# Shaping a nanobody against a pyridoxal-dependent decarboxylase

An arginine stands out on one helix of this target, a pyridoxal-dependent decarboxylase from Pseudomonadota, facing a like-charged arginine of the nanobody binder. All structures and binding outcomes here are computational estimates, and none has been measured.

Target sequence (possibly a single domain): NTIGSSEACMLGGMAMKWRWRKRMEAAGKPTDKPNLVCGPVQICWHKFARYWDVELREIPMRPCQLFMDPKRMIEACDENTIGVVPTFG

Starting binder: EVQLQASGGGFVQPGGSLRLSCAASGYTDLGPAVGWFRQAPGKEREFVSAILRGFPDSTYYADSVKGRFTISRDNSKNTVYLQMNSLRAEDTATYYCAPGGRGRGRSLSEYDNYWGQGTQVTVSS

Structure prediction before any mutation:
Amino acid sequence: NTIGSSEACMLGGMAMKWRWRKRMEAAGKPTDKPNLVCGPVQICWHKFARYWDVELREIPMRPCQLFMDPKRMIEACDENTIGVVPTFG
Amino acid sequence: EVQLQASGGGFVQPGGSLRLSCAASGYTDLGPAVGWFRQAPGKEREFVSAILRGFPDSTYYADSVKGRFTISRDNSKNTVYLQMNSLRAEDTATYYCAPGGRGRGRSLSEYDNYWGQGTQVTVSS
């Protein structure tokens, strides 16, 4: 969604963090170190991460690569990952 | 160690279909990322498909299976499915599902014991 993209990042990020927190609380696990996995140059997601206290984990992409490598995305996740935001997705 | 358990394999004729399931033993969330991988005898384990939790959720497929396989997640059952249609002899392999996040950011190859026993898919005329 390119229309209102900053608002979309905030709403999507808040939803991901809220759903993640509920899952962690149901499992009796800490919720103090959330992270978000994304590709490079995700400016609206940098803003989301700063405002909502979420660690941003950027996965580098090679020149001319259109999509993030799924294996790299899987490897970057941990139990505190609230979600993954693909570069062009 | 906690492993995701793949099930649903079997024998099928070319052109047939199978649906694989991936669930954790016990009461365990599948996590933010689930990948399907397969290994045929004498070959390296290869990526098949992944579903990643996100805004929105995203799906990925190896070129060899695009258009024939569909990955999905049922959050109410904490299960990931791989629908395999139009199966071919070259799809014969042991299929594994692997969680993201359980390796604490480590390479999947470093956690080869994550793979469990997998489920055998055999496509033969």

Numbering is sequential along each chain and follows no antibody scheme. The target's arginine is R23. Nearby, the binder's CDR2 meets target M16 and V84, while its CDR1, CDR3 and framework meet the helix around target I74 and the following loop. Each mutant is made from the running best, initially the starting binder.

## Mutant 1

Problem: The binder takes S to D at position 58 (CDR2) and G to I at position 105 (CDR3). S58 has no lasting target contact, and G105 grazes target E75. Does the pair strengthen binding?

Solution: No, predicted binding gets far weaker, and the mutant has no reliable placement. Isoleucine may restrict a loop that needs glycine's flexibility, but the added charge could also be responsible.

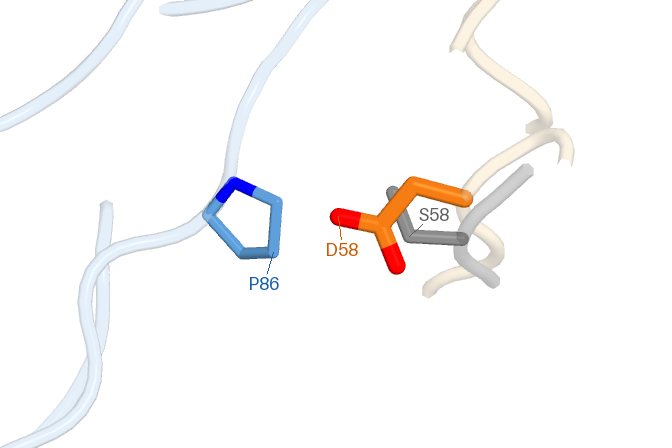
S to D at position 58 near target P86, with the old side chain gray, the new one orange and target residues blue. These views use one predicted model apiece and draw its polar contacts as dashes; only those that persist from model to model count as bonds in the text.

## Mutant 2

Problem: Say we engineer L to F at position 52 and G to P at position 54, both in CDR2. L52 rests against target M73 and V84, while G54 skims M16 and V84. Gain, loss, or no real change?

Solution: A large predicted loss, although F52 adds target P70 and I74 and P54 presses against M16. The ring may crowd the interface, or proline may distort the loop.

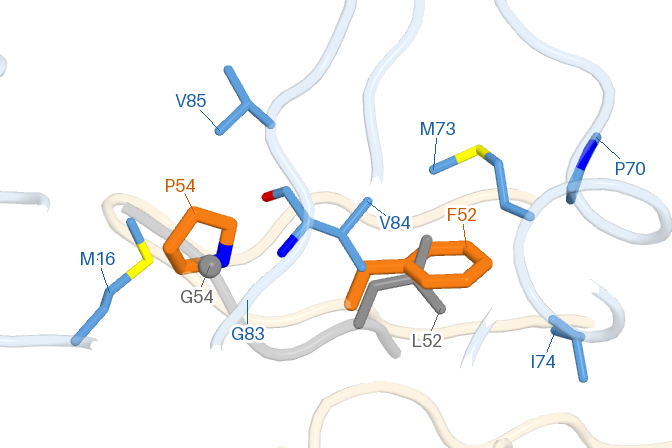
L to F at position 52 and G to P at position 54, with target M16, P70, M73, I74 and V84.

## Mutant 3

Problem: Binder F55, in CDR2, lies against target G12 and M16. Is the mutant with F to L at position 55 worse than the running best?

Solution: No, they are comparable in predicted binding. L55 keeps both partners and adds A15, suggesting that this helix face accepts aliphatic and aromatic groups alike. The running best stands.

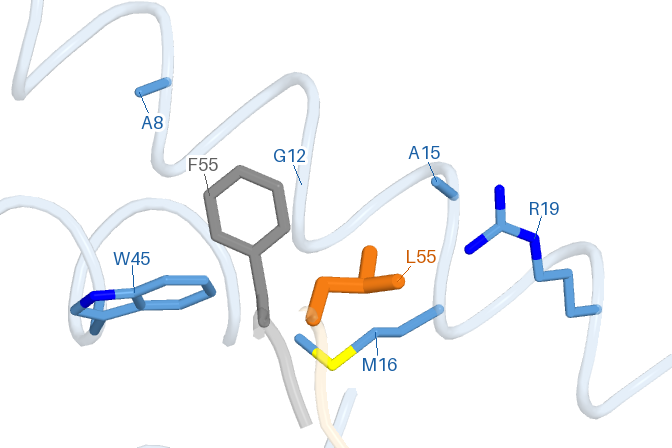
F to L at position 55, with target G12, A15 and M16.

## Mutant 4

Problem: Binder D29, in CDR1, only brushes target R23. How should D to Y at position 29 rank against the running best?

Solution: Level with it in predicted binding, so it is not kept. Y29 leans on R23, which binder R53 stops doing, so one contact may simply replace another. Binder F55 gains a backbone hydrogen bond with target V84, and binder P56 meets target P86, without evident benefit.

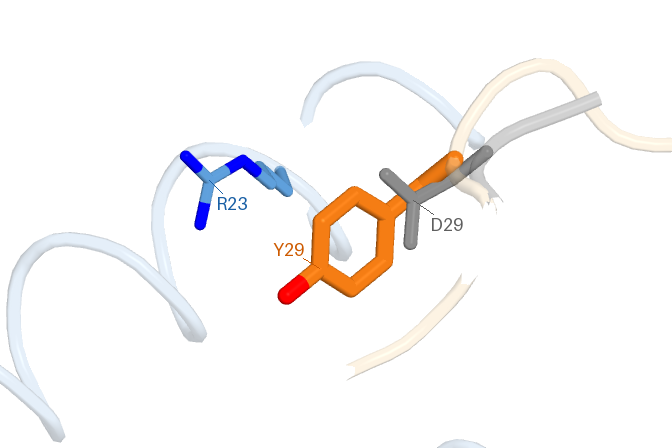
D to Y at position 29, with target R23.

## Mutant 5

Problem: Binder P32, in CDR1, sits against target C77 and T81. Does P to L at position 32 strengthen binding?

Solution: No, predicted binding stays about the same, and proline remains. L32 keeps T81 and trades C77 for I82 and G83, while CDR2 shifts its contacts as in mutant 4. The exchanges appear to balance.

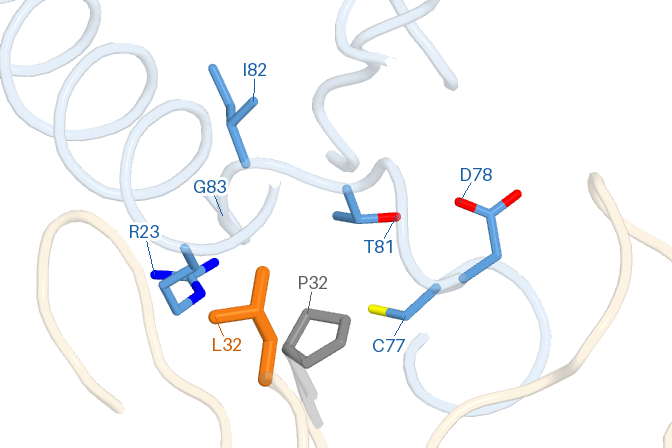
P to L at position 32, with target C77, T81, I82 and G83.

## Mutant 6

Problem: Binder R106, in CDR3, has only glancing contact with target E75. Say we engineer R to K at position 106. Gain, loss, or no real change?

Solution: No real change is predicted, and arginine stays. Lysine keeps the charge and is equally peripheral, which probably explains the tolerance.

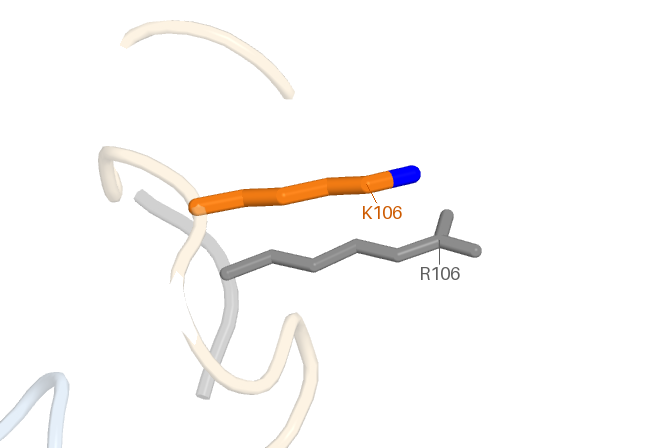
R to K at position 106, with no target residue near enough to draw.

## Mutant 7

Problem: This mutant combines D to Y at position 29 with S to K at position 107 (CDR3). The old residues just graze target R23 and E75, respectively. Is it worse than the running best?

Solution: No, they are predicted to be comparable, and neither substitution is kept. Y29 lies against R23 and hydrogen-bonds to it, but binder R53 again loses that contact. K107 hardly reaches E75, so its opposite charge probably contributes little.

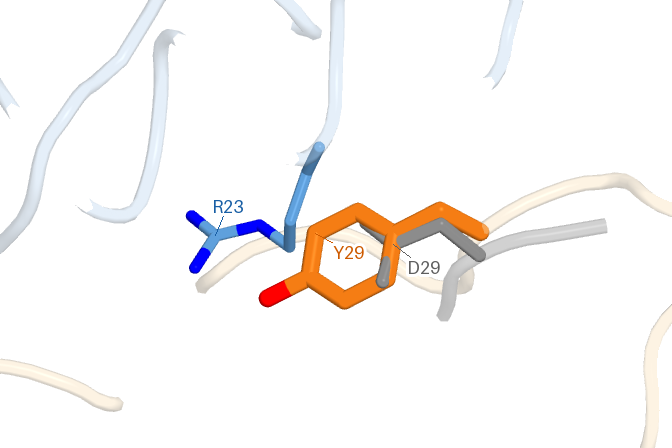
D to Y at position 29, with target R23.

## Mutant 8

Problem: How should P to H at position 32, replacing the proline that touches target C77 and T81, rank against the running best?

Solution: Below it in predicted binding. H32 covers target T81, I82 and G83 and hydrogen-bonds to R23 and the backbone of T81 and I82. Binder D29 gains a salt bridge with R23, but binder R53 and L108 lose their packing with R23 and K71, respectively. Since leucine is tolerated, the cost may lie in burying a polar ring.

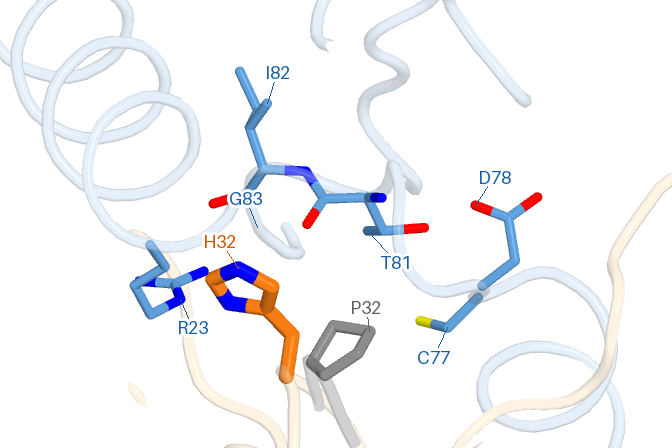
P to H at position 32, with target R23, C77, T81 and I82.

## Mutant 9

Problem: Binder G101, in CDR3, shares a backbone hydrogen bond with target C77. Does G to L at position 101 strengthen binding?

Solution: Yes, it strengthens predicted binding, and this mutant becomes the running best. L101 gives up that bond and settles against target E79, while binder D29 forms a salt bridge with R23. Leucine plausibly covers the glutamate's nonpolar stem and helps seat CDR3 along the target loop.

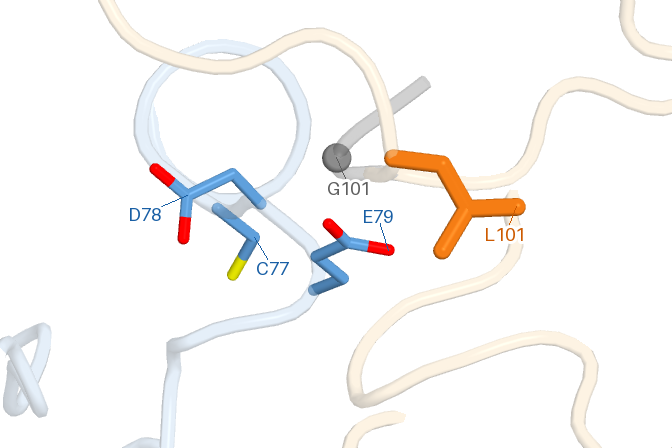
G to L at position 101, with target C77, D78 and E79.

## Mutant 10

Problem: Binder G54 lightly touches target M16, G83 and V84. Say we engineer G to L at position 54. Gain, loss, or no real change?

Solution: A large predicted loss, with no dependable bound arrangement. Proline here also belongs to a far weaker mutant, so this turn probably needs glycine's small size or backbone freedom.

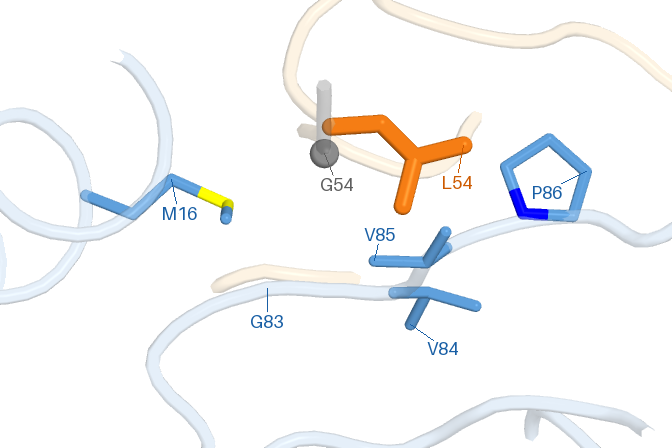
G to L at position 54, with target M16, G83 and V84.

## Mutant 11

Problem: CDR3 takes L to H at position 101 and G to V at position 103. L101 rests on target E79, and G103 now makes a backbone hydrogen bond with C77. Is this mutant worse than the running best?

Solution: Yes, it is predicted to be worse. H101 still meets E79, but V103 loses the hydrogen bond and only skims E75 and C77. Branched valine may fit poorly, or histidine may be an inferior cover for E79.

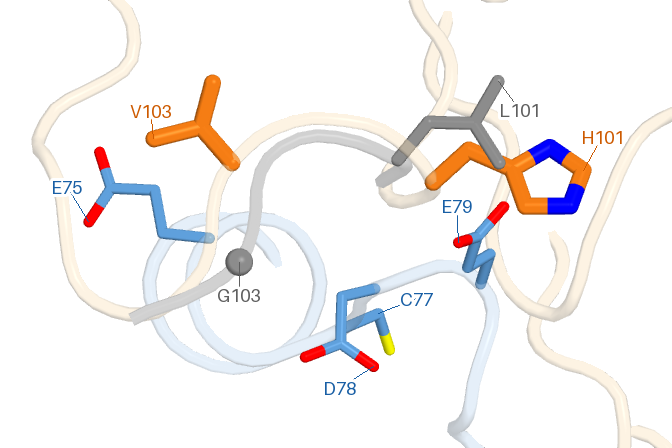
L to H at position 101 and G to V at position 103, with target E75, C77 and E79.

## Mutant 12

Problem: Binder L52 touches target M73 and V84, and binder G103 bonds to the backbone of C77. How should L to S at position 52 with G to A at position 103 rank against the running best?

Solution: Above it in predicted binding, so both substitutions are carried forward. S52 keeps both partners, and A103 trades the hydrogen bond for packing against E75. Binder A33 loosens from target I74 and C77. Serine may relieve crowding and alanine may steady CDR3, but their contributions cannot be separated.

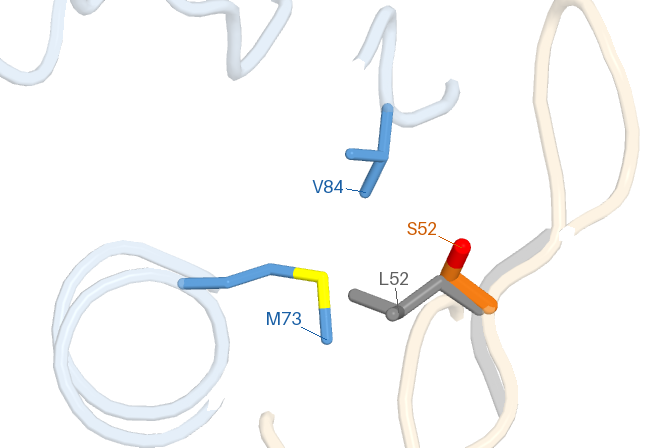
L to S at position 52, with target M73 and V84.

## Mutant 13

Problem: Binder P56 (CDR2) lies against target P86, and binder G100 (CDR3) shares a backbone hydrogen bond with target D78. Does P to W at position 56 with G to M at position 100 strengthen binding?

Solution: No, predicted binding gets far weaker, and no trustworthy complex emerges. Both substitutions add bulk where a residue shapes its loop, so either could disrupt the fit.

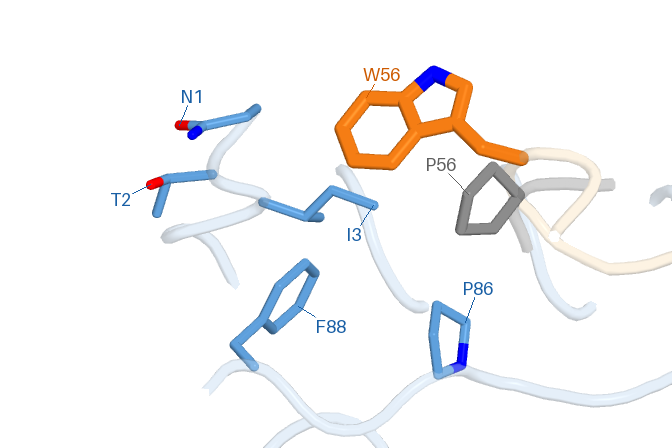
P to W at position 56, with target I3, P86 and F88.

## Mutant 14

Problem: Binder S52 contacts target M73 and V84, and binder R104 (CDR3) forms a salt bridge with target D78. Say we engineer S to T at position 52 and R to K at position 104. Gain, loss, or no real change?

Solution: A predicted loss. T52 keeps both partners and binder A33 regains I74, but K104 holds no stable target contact. The missing salt bridge is a plausible cause, though threonine's branch may also matter.

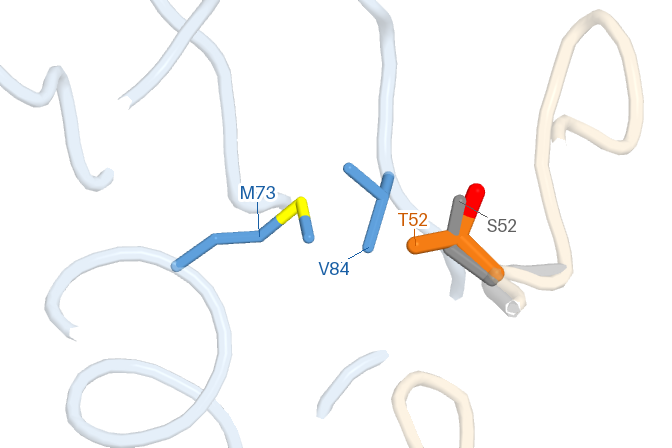
S to T at position 52, with target M73 and V84.

## Mutant 15

Problem: The binder takes A to F at position 33 (CDR1) and F to Y at position 55. A33 grazes target M73, I74 and C77. F55 now contacts A8, G12, M16 and W45 and bonds to the backbone of V84. Is this mutant worse than the running best?

Solution: Yes, far worse by prediction. F33 spreads over P70, M73, I74 and C77, and Y55 loses only A8. However, binder S52 loses M73 and binder G100 loses its bond with D78. F33 may wedge the surfaces apart, or tyrosine's hydroxyl may suit the nonpolar patch poorly.

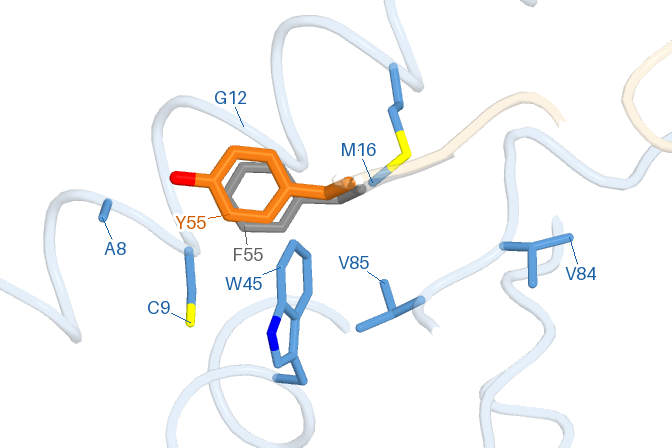
F to Y at position 55, with target A8, G12, M16 and W45.

## Mutant 16

Problem: Binder P32 touches target C77 and T81, and binder G100 bonds to the backbone of D78. How should P to I at position 32 with G to F at position 100 rank against the running best?

Solution: Far below it in predicted binding, with no credible docked position. Position 32 tolerates leucine in mutant 5, whereas both mutants replacing G100 fare very poorly. That points toward the glycine, without isolating it.

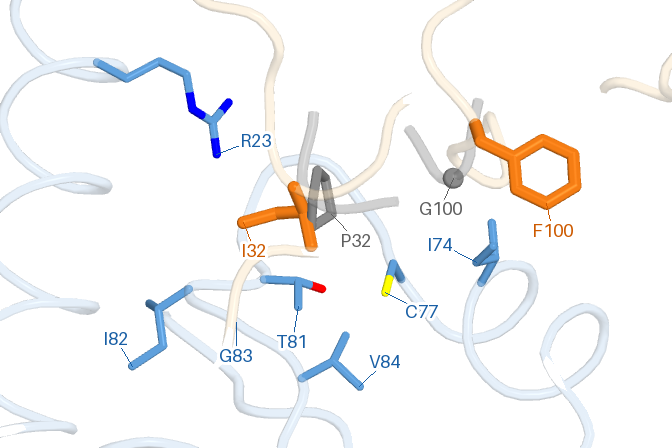
P to I at position 32 and G to F at position 100, with target I74, C77, T81 and V84.

## Mutant 17

Problem: Binder S52 nestles against target M73 and V84. Does S to V at position 52 strengthen binding?

Solution: No, predicted binding gets weaker. V52 keeps V84 but loses M73, although binder A33 regains I74. The threonine mutant is also weaker, so branching near the backbone probably fits badly here.

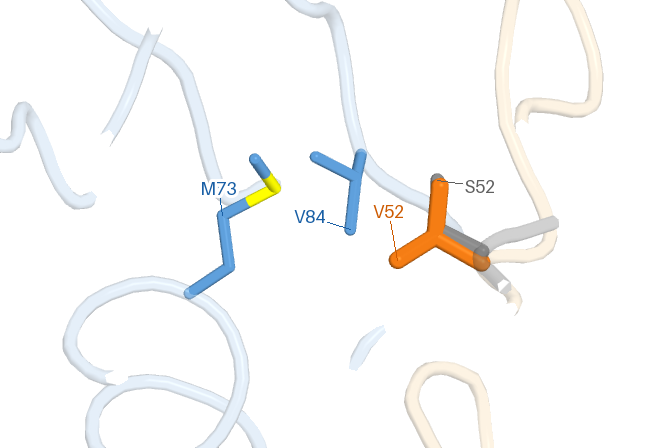
S to V at position 52, with target M73 and V84.

## Mutant 18

Problem: Binder R53, in CDR2, lies against target R23 despite their like charges and shares a backbone hydrogen bond with V84. Say we engineer R to G at position 53. Gain, loss, or no real change?

Solution: A predicted loss. G53 keeps the hydrogen bond but loses R23, and binder F55 loses target M16. Arginine's packing and support of the loop apparently outweigh the repulsion.

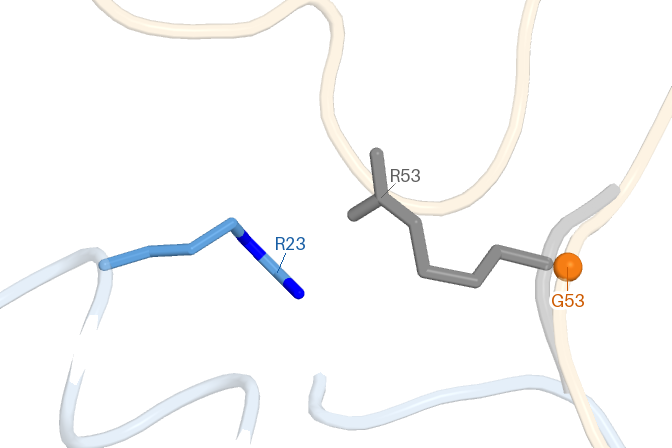
R to G at position 53, with target R23.

## What the target wants

The overall best is mutant 12, predicted to bind far better than the start, with a confidently modelled interface. It carries L to S at position 52, G to L at position 101 and G to A at position 103.

Final binder: EVQLQASGGGFVQPGGSLRLSCAASGYTDLGPAVGWFRQAPGKEREFVSAISRGFPDSTYYADSVKGRFTISRDNSKNTVYLQMNSLRAEDTATYYCAPGLRARGRSLSEYDNYWGQGTQVTVSS

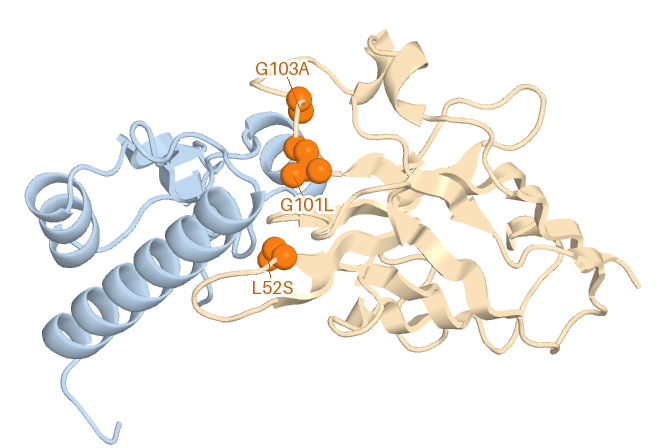
The final complex, with the target pale blue, the binder pale orange and side chains that differ from the start as orange spheres.

The predictions favor nonpolar cover for the target's helices: binder F55 over A8, G12, M16 and W45, with leucine tolerated in the starting binder. Binder F37, F47, Y60 and L108, never varied, cover the stretch from target P70 to E75. Along the target's E75 to E79, they favor leucine at binder position 101, a small residue at 103 and arginine at 104 to pair with D78. Around target R23, they favor keeping R53, with D29 supplying a salt bridge. Serine at 52 suits the space beside target M73 and V84.

They disfavor histidine at binder position 32, valine at 52 and replacing G54. Bulk at 33, 56, 100 and 105 also looks risky, though it appears only in paired substitutions. Extra contacts alone do not reliably improve predicted binding, and this target seems to reward side chains that leave the binder's loops room to lie close.